Fitting an antibody to a charged and aromatic protein surface

A surface that mixes charged side chains, exposed hydrophobic groups and open loop backbone poses a problem of chemical matching. Every polar group a binder buries must be repaid for the water it loses, and every nonpolar group must fit the space available. The site studied here, formed by loops and short stretches of strand on an AAA-ATPase-like domain-containing protein from Weeksellaceae, was such a surface.

The target sequence: MKNFKLIDFLETKPETSAYYYTDKGFLKYDKFTRSFYDENNSSPKVKYWFDEIKTFEDSSKVLIKYLCKKHHPHTTVIVTSTNSELLEGTKSTGKVLEFLKD

The starting binder, an antibody Fv with heavy-chain and light-chain variable domains: VH: EVQLVQSGAEVKKPGSSVKVSCKASGYSITDFQIHWVRQAPGQSLEWIGYIVPIDGETDYNQKFKNRATLTVDNPTNTAYMELSSLRSEDTAFYYCVNHKPDTFYWGQGTLVTVSS VL: DIQLTQSPSTLSASVGDRVTITCRASESLYDEGKNPLTWFQQKPGKAPKLLMYANFKLQSGVPSRFSGSGSGTEFTLTISSLQPDDFATYYCQQFLSPPYSFGQGTKVEVK

Folding the sequences together gives this model.
């Protein structure tokens, strides 16, 4: 499932000529005339357009690269809906099997 | 039929202002980016600026940024260019140009003469 | 700012001649598969008339004797067999970035 960021057209226009989802449908933006156009080459008044947010995988690779570059084994990033924590392990026992049931 | 008709010739004194109109027929100016261009007698063309009627965005050649004002009145399908603090070197034909992908419509031109 | 320089500034020719006009840009106009360069024809006392637009597409009603070529920084307008109606001044204009500049013009006149 692709994610999109909603953008106010009056505040920011696309930088690239391409098709975008808008509040007026799936329209072609022409960066030279700085407007959206429908199939009939008419320009509807677009209020909002949607820019694609990078995938989970794309965003995760940035964090993974950071961990590999700046930190050693036993570092972990935990991301929740409201925060992100970088954790570093300071001590490890390895596997502890003595408490396992049969 | 598509038409783009500008207001008539004007004679102005230095220091005054002029407002040239550009009325489209046969299409909506809200489908276009509207440019204004001028041509002094015997000279090449010079871009003044554009306005996007659908959202009001403007941009100006830096040469004119403090003197030129581009506006539109979408209900009357008319664009306007106002040039203030006129000088003799502002004597020129002024054209509106309605542009969208693969389409250009030029007005017939408006001669503005600035003389004492 | 992008400057457009046309050559020649004036060209004397006879009906039937092949005419070539050059427009050179101070930096490449190529952008995402397009060259936003436009050619206009202007006769004395008249508004400029569109001849061709991006990627050398002829405007409706323009005779097929007009053609364009080029990419990047150098562009040409060619009239394969000059007709009496073609004696005029020709301008190029770039639409890549403001200010949307024009060439200085090329006047094609009777020899």
């Amino acid at each position: 499932m692709k994610n999109f960021k909603l953008i106010d057209f009056l505040e920011t226009k696309p930088e690239t000529s391409a098709y975008y989802y808008t509040d007026k449908g799936f329209l072609k933006y022409d960066k030279f005339t700085r407007s959206f156009y429908d199939e009939n080459n008419s320009s509807p008044k677009v209020k909002y357009w949607f820019d694609e947010i990078k995938t989970f995988e794309d965003s995760s690779k940035v964090l993974i690269k950071y961990l590999c570059k700046k930190h050693h084994p036993h570092t972990t990033v935990i991301v929740t809906s409201t925060n992100s924590e970088l954790l570093e392990g300071t001590k490890s026992t390895g596997k502890v099997l003595e408490f396992l049931k049969d | 039929e598509v038409q783009l008709v500008q207001s008539g010739a004007e004679v102005k004194k230095p220091g005054s202002s002029v407002k040239v109109s550009c009325k489209a027929s046969g299409y909506s100016i809200t489908d276009f980016q509207i440019h204004w261009v001028r041509q002094a007698p015997g000279q090449s063309l010079e871009w003044i600026g554009y306005i996007v009627p659908i959202d009001g965005e403007t941009d100006y050649n830096q040469k004119f940024k403090n003197r030129a004002t581009l506006t539109v009145d979408n209900p009357t399908n008319t664009a306007y260019m106002e040039l203030s603090s006129l000088r003799s070197e502002d004597t020129a034909f002024y054209y509106c140009v309605n542009h969208k992908p693969d389409t250009f419509y030029w007005g017939q031109g408006t001669l503005v003469t600035v003389s004492s | 700012d992008i400057q457009l320089t046309q050559s020649p500034s004036t060209l004397s020719a006879s009906v039937g001649d092949r005419v070539t006009i050059t427009c050179r840009a101070s930096e490449s106009l190529y952008d995402e598969g397009k060259n936003p360069l436009t050619w206009f024809q202007q006769k004395p006392g008249k508004a400029p008339k569109l001849l061709m637009y991006a990627n050398f597409k002829l405007q409706s009603g323009v005779p097929s004797r007009f053609s364009g070529s080029g990419s990047g920084t150098e562009f040409t307008l060619t009239i394969s067999s000059l007709q009496p109606d073609d004696f005029a001044t020709y301008y190029c204009q770039q639409f890549l970035s403001p200010p949307y500049s024009f060439g200085q013009g090329t006047k094609v006149e009777v020899k």

All structures and effects came from computation, and none was measured by experiment. Residues were numbered sequentially along each chain, without an antibody numbering scheme. Each round was compared with the parent sequence, meaning the best design up to that point.

At the start, the heavy-chain loops covered the target's Thr33, Arg34, Tyr37 and the stretch from Asn41 to Lys45, with heavy-chain Asp55 and Glu57 forming salt bridges to the target's Lys13. Light-chain Asp31 and Glu32 paired with the target's Lys31, and light-chain Pro36 rested against its Phe32.

Round 1 tested light-chain L96E, and the binding outlook was likely negative. Leu96, in CDR-L3, had only grazed the target's Phe32, yet with glutamate the complex could not be modelled with confidence. A charge beside an aromatic ring may have paid for shedding water without finding a partner.

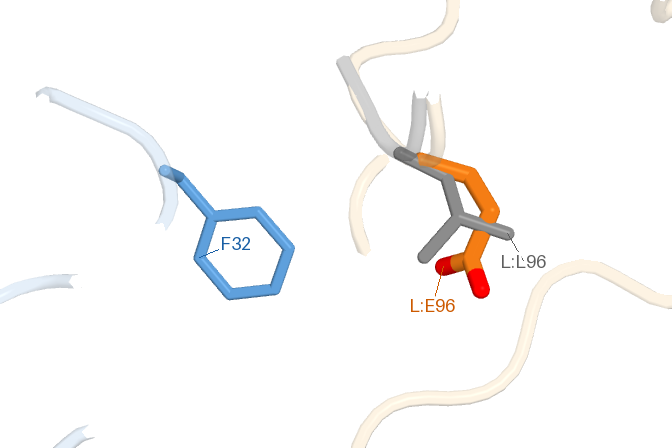
Light-chain L96E laid onto the parent's pose near target Phe32, with the old side chain gray, the new one orange and target residues blue. These views use one predicted model apiece and draw its polar contacts as dashes; the discussion ignores those that don't recur across predictions.

In round 2, grafting heavy-chain I54L and T103I onto the parent sequence improved its predicted grip. In CDR-H2, Ile54 had lain against the target's Lys45, and leucine reached Ser43 as well. Position 103 in CDR-H3 only brushed the target's Asn41 with either residue. Heavy-chain Gln33 also gained a hydrogen bond to the backbone of the target's Phe32. Leucine branches farther from the backbone and may have fitted better, but the credit could not be divided. Both mutations were carried forward.

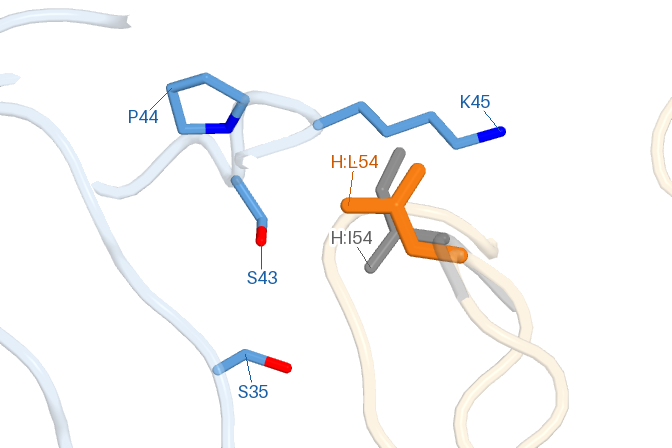
Heavy-chain I54L with target Ser35, Ser43, Pro44 and Lys45.

Round 3 placed L54Y and D55Y on the heavy chain, and computed binding went down. Tyr54 kept the target's Lys45 but lost Ser43. Tyr55 exchanged the Lys13 salt bridge for contact with the target's Phe9, Leu10 and Lys45 and a hydrogen bond to its Val46 backbone. Light-chain Glu32 gained a bond to the target's Ser17 backbone, while heavy-chain Gln33 lost its bond to Phe32. This round alone could not show which tyrosine was costly, and the pair was dropped.

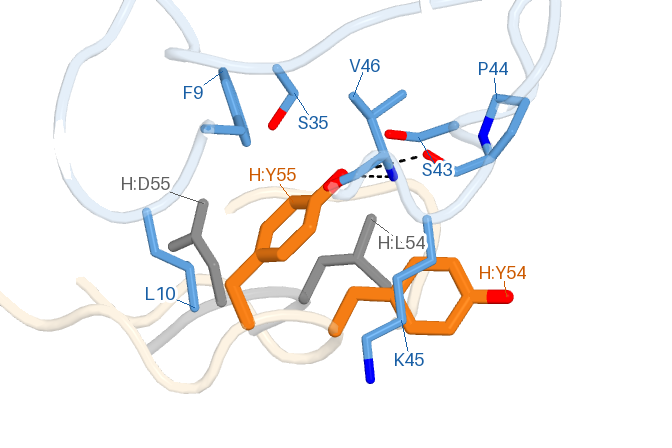
Heavy-chain L54Y and D55Y with target Phe9, Leu10, Ser35 and Ser43 to Val46.

Heavy-chain Q33H, in round 4, likely made the antibody a much looser binder than the parent sequence. Gln33, in CDR-H1, had sat against the target's Thr33 while bonding to the Phe32 backbone. Histidine left no reliable binding arrangement. Although it too can form hydrogen bonds, its rigid ring perhaps could not follow the path of a flexible glutamine.

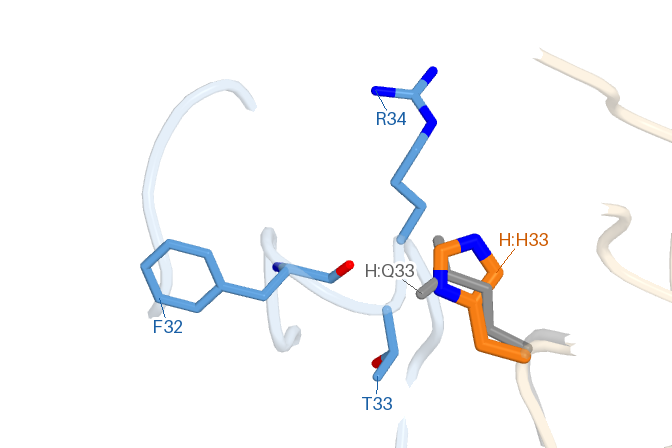
Heavy-chain Q33H with target Phe32, Thr33 and Arg34.

The round 5 variant, heavy-chain Q33Y with light-chain E32Q, was predicted to be a far worse binder than the parent sequence. It put a larger ring beside the target's Thr33 and neutralized a CDR-L1 glutamate that had paired with the target's Lys31. Its placement on the target became uncertain. The result was consistent with rings fitting poorly at heavy-chain position 33, though the lost charge could also have mattered.

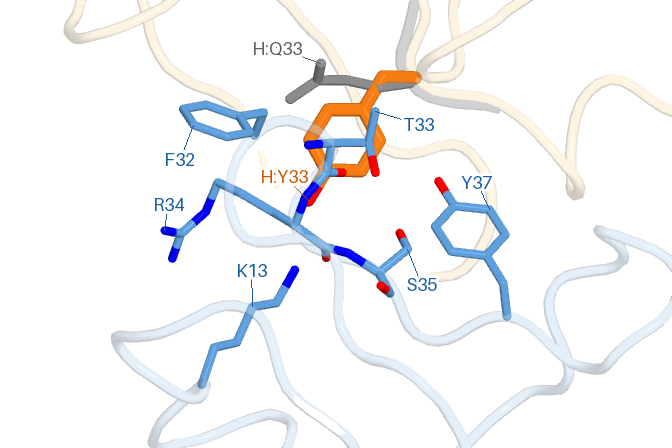
Heavy-chain Q33Y laid onto the parent's pose, with target Lys13, Phe32 to Ser35 and Tyr37.

For heavy-chain D31E in round 6, the binding outlook was likely unfavorable. Asp31, in CDR-H1, had touched the target's Ser42 and bonded to the Ser43 backbone. Glutamate kept both interactions and added packing on Ser43, while heavy-chain Asp55 reached the target's Leu10. These contacts did not explain the decline, a reminder that touching more need not mean fitting better.

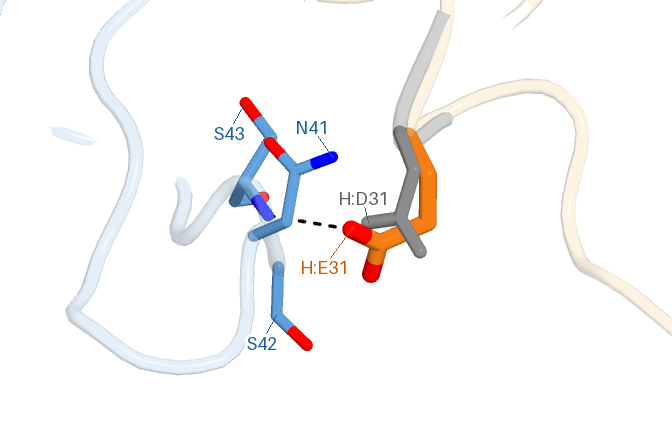
Heavy-chain D31E with target Asn41, Ser42 and Ser43.

Introducing heavy-chain K100A in round 7 greatly loosened the modelled grip. Lys100, in CDR-H3, had lain along the target's Tyr37 and Asn41 and bonded to the Asn41 backbone. With alanine, no dependable complex emerged. Lysine offers a long hydrocarbon stem as well as a polar tip, and a methyl group probably could replace neither.

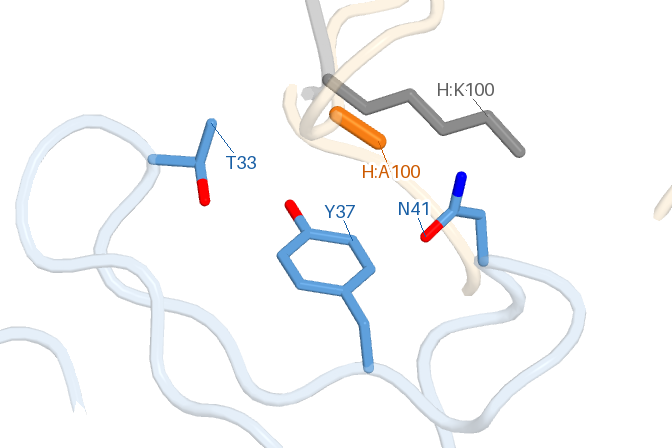
Heavy-chain K100A with target Thr33, Tyr37 and Asn41.

Round 8 combined heavy-chain P101A with light-chain Y100F, and predicted binding fell sharply. Pro101 had fitted against the target's Asp30 and Tyr37, its backbone bonding to Asn41, whereas Tyr100 in CDR-L3 had scarcely met the target's Phe32. The variant could not be positioned reliably. Proline both packs and stiffens a loop, making it the likelier loss, but the tyrosine hydroxyl was never tested separately.

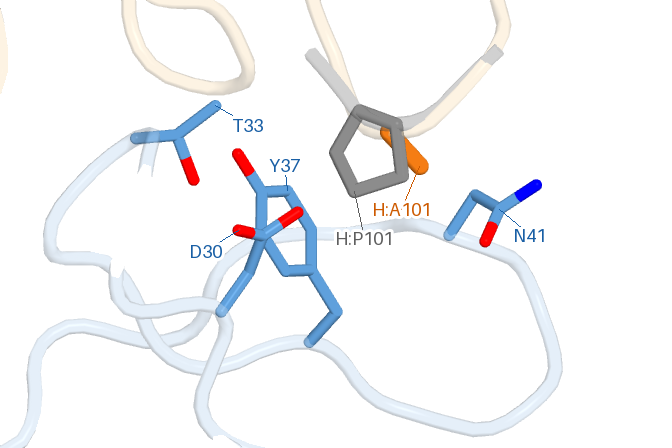
Heavy-chain P101A with target Asp30, Thr33, Tyr37 and Asn41.

In round 9, heavy-chain D55Y alone likely made the antibody a tighter binder. The salt bridge to the target's Lys13 gave way to packing on its Phe9, Leu10 and Lys45, with hydrogen bonds to the Pro44 and Val46 backbone. Tyrosine seemed to suit this spot because its ring could cover nonpolar surface while its hydroxyl could satisfy exposed backbone. The mutation joined the parent sequence, and the comparison pointed to L54Y as the liability in round 3.

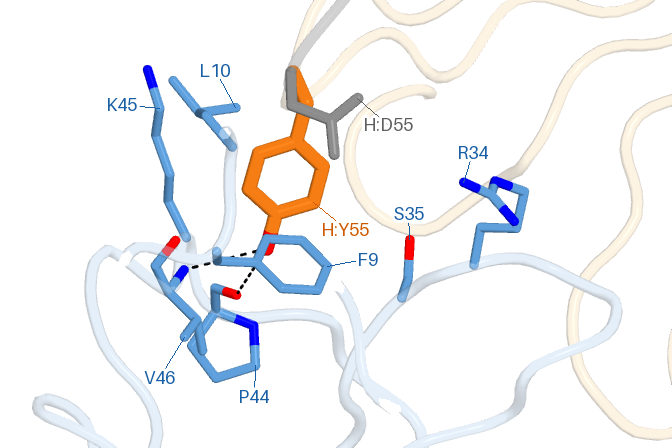
Heavy-chain D55Y with target Phe9, Leu10, Arg34, Ser35 and Pro44 to Val46.

The heavy-chain V52Y variant of round 10 was computed to bind the target less well than the parent sequence. Val52, in CDR-H2, had made only glancing contact with the target's Thr33 and Ser35. Tyrosine pressed against Ser35 and bonded to Ser35 and Ser43, while heavy-chain Gln33 and Pro101 gained interactions with Thr33. However, heavy-chain Tyr50 stopped packing on the target's Arg34, suggesting that the added bulk disturbed a more valuable contact.

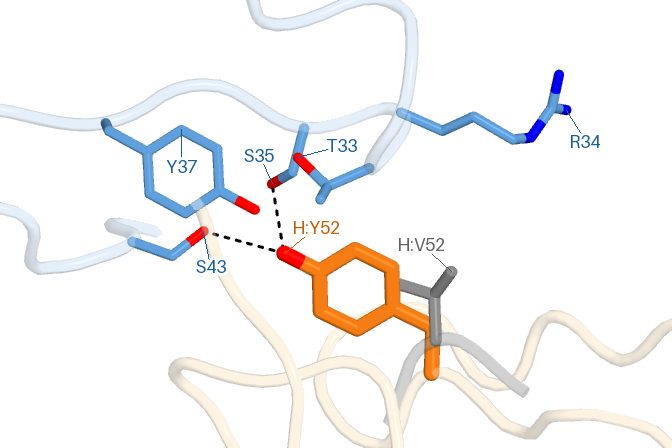
Heavy-chain V52Y with target Thr33, Arg34, Ser35, Tyr37 and Ser43.

Round 11 tried light-chain L96V, with a binding outlook that was likely neutral. Leucine's faint contact with the target's Phe32 disappeared, and valine made no lasting contact of its own. Together with round 1, this suggested a position that contributed little but tolerated a smaller nonpolar residue better than an acid. Leucine was retained.

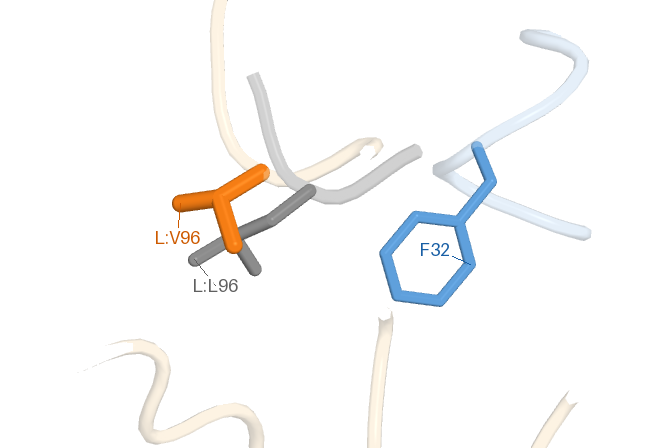
Light-chain L96V with target Phe32.

Grafting heavy-chain K100R onto the parent sequence in round 12 weakened its expected grip. Arginine reproduced lysine's contacts with the target's Tyr37 and Asn41, but neighboring heavy-chain Pro101 lost its backbone bond to Asn41. The broader tip may have nudged the loop out of place, so length and positive charge were apparently not enough.

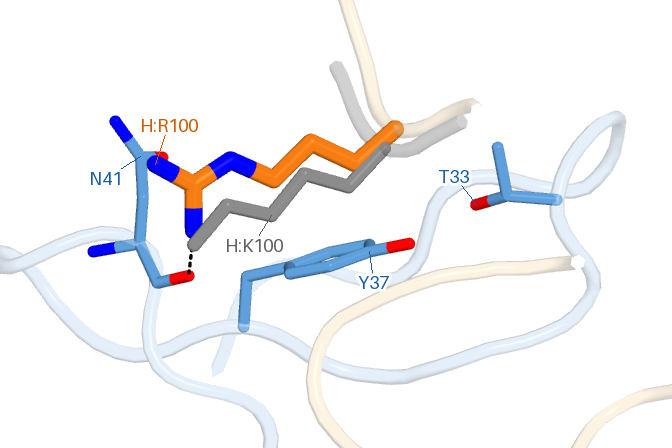
Heavy-chain K100R with target Thr33, Tyr37 and Asn41.

With H99Y on the heavy chain in round 13, modelled binding was down against the parent sequence. His99, in CDR-H3, had rested on the target's Thr33, and tyrosine touched both Thr33 and Phe32. No lost contact accounted for the result, although the larger ring may have been crowded.

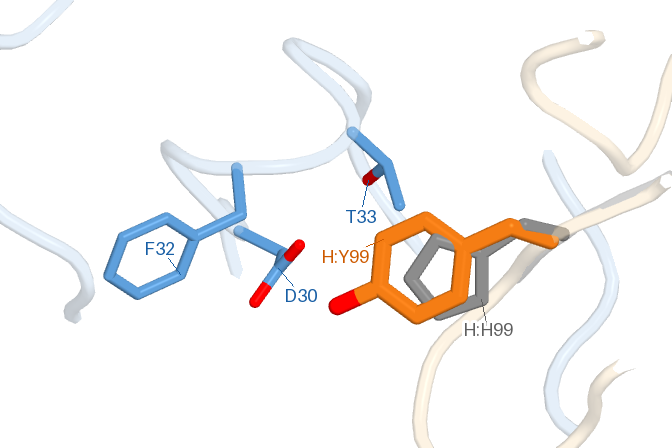
Heavy-chain H99Y with target Asp30, Phe32 and Thr33.

Heavy-chain Y55D and E57Q, in round 14, likely produced a far looser binder. The first removed the ring from the target's Phe9, Leu10 and Lys45, and the second neutralized the CDR-H2 partner of its Arg34. No trustworthy pose remained. Since the round 2 design had held a pose with Asp55 and differed from this variant only at position 57, the glutamate's charge appeared important in its own right.

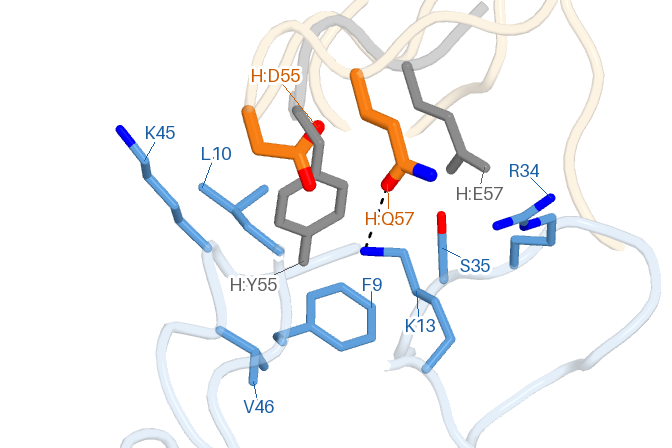
Heavy-chain Y55D and E57Q with target Phe9, Leu10, Lys13, Arg34, Ser35, Lys45 and Val46.

Round 15 paired heavy-chain L54K with K100R, and the variant was predicted to be a much poorer binder than the parent sequence. Leu54 had packed against the target's Ser43 and Lys45, and Lys100 against its Tyr37 and Asn41, but now the binding geometry was unresolved. K100R alone had preserved a pose, which implicated the added Lys54, plausibly through repulsion from the target's Lys45.

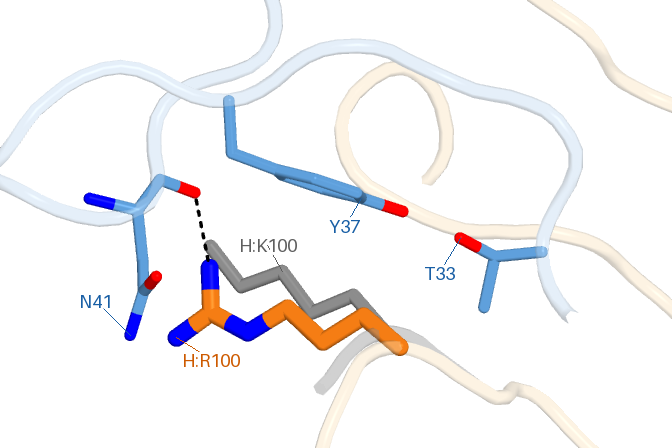
Heavy-chain K100R with target Thr33, Tyr37 and Asn41.

For heavy-chain Q33M in round 16, the binding outlook was likely positive. In this parent, Gln33 touched only the target's Thr33, its earlier backbone bond no longer evident. Methionine contacted both Thr33 and Arg34, and light-chain Phe95 came to rest on the target's Phe32. Unlike the rings tried here, methionine kept glutamine's slender flexibility, and it may also have spared the cost of burying an unpaired amide. It was carried forward.

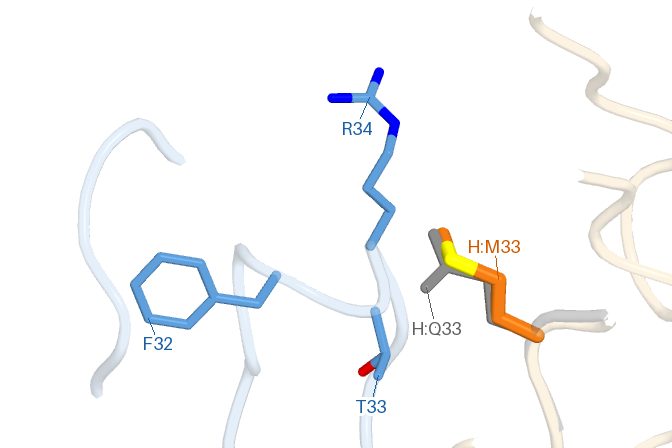
Heavy-chain Q33M with target Phe32, Thr33 and Arg34.

In round 17, adding heavy-chain Y55L and light-chain P36R greatly loosened the predicted grip. Leu55 kept the target's Phe9 but gave up Leu10, Lys45 and the Val46 backbone bond. Arg36, in CDR-L1, touched the target's Phe32 as proline had, yet light-chain Phe95 lost its contact with that ring. Both patches were eroded, so neither mutation could be blamed alone, and the pair was discarded.

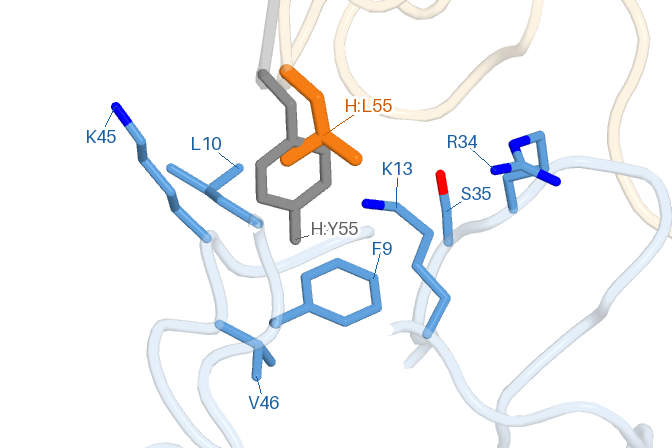
Heavy-chain Y55L with target Phe9, Leu10, Lys13, Arg34, Ser35, Lys45 and Val46.

The best design was therefore that of round 16, carrying heavy-chain Q33M, I54L, D55Y and T103I with an unchanged light chain. Its interface was modelled with confidence, and it was predicted to bind far better than the starting antibody.

Its sequence: VH: EVQLVQSGAEVKKPGSSVKVSCKASGYSITDFMIHWVRQAPGQSLEWIGYIVPLYGETDYNQKFKNRATLTVDNPTNTAYMELSSLRSEDTAFYYCVNHKPDIFYWGQGTLVTVSS VL: DIQLTQSPSTLSASVGDRVTITCRASESLYDEGKNPLTWFQQKPGKAPKLLMYANFKLQSGVPSRFSGSGSGTEFTLTISSLQPDDFATYYCQQFLSPPYSFGQGTKVEVK

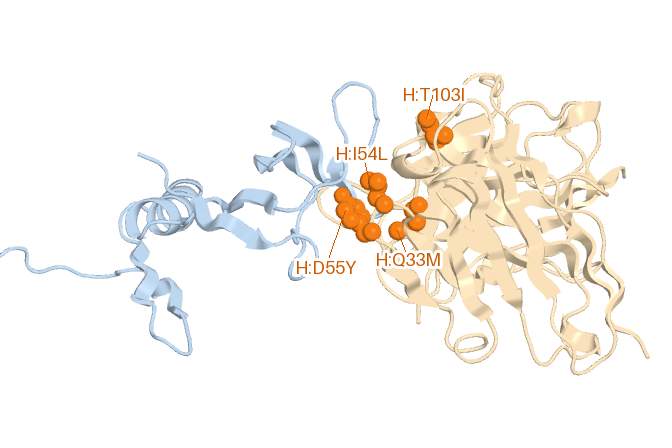
The whole final complex, with the target pale blue, the binder pale orange and side chains that differ from the start as orange spheres.

Overall, the predictions favored a heavy-chain tyrosine at 55 to cover the target's Phe9, Leu10 and Lys45 and bond to nearby backbone, with leucine beside it at 54. They favored a flexible, nonpolar methionine at heavy-chain 33 against the target's Thr33 and Arg34, with heavy-chain Tyr50 and a negatively charged Glu57 also holding Arg34. Heavy-chain Lys100 and Pro101 were best kept against the target's Tyr37 and Asn41. The preferred light chain retained Asp31 and Glu32 beside the target's Lys31, and Pro36 and Phe95 around its Phe32, though none of these was tested singly.

The predictions disfavored rings at heavy-chain 33, tyrosine at heavy-chain 52, 54 or 99, a positive charge facing the target's Lys45, and an acid at light-chain 96. Even the conservative heavy-chain mutations D31E and K100R were computed to weaken binding, so this target appeared to want side chains that matched in shape as well as charge.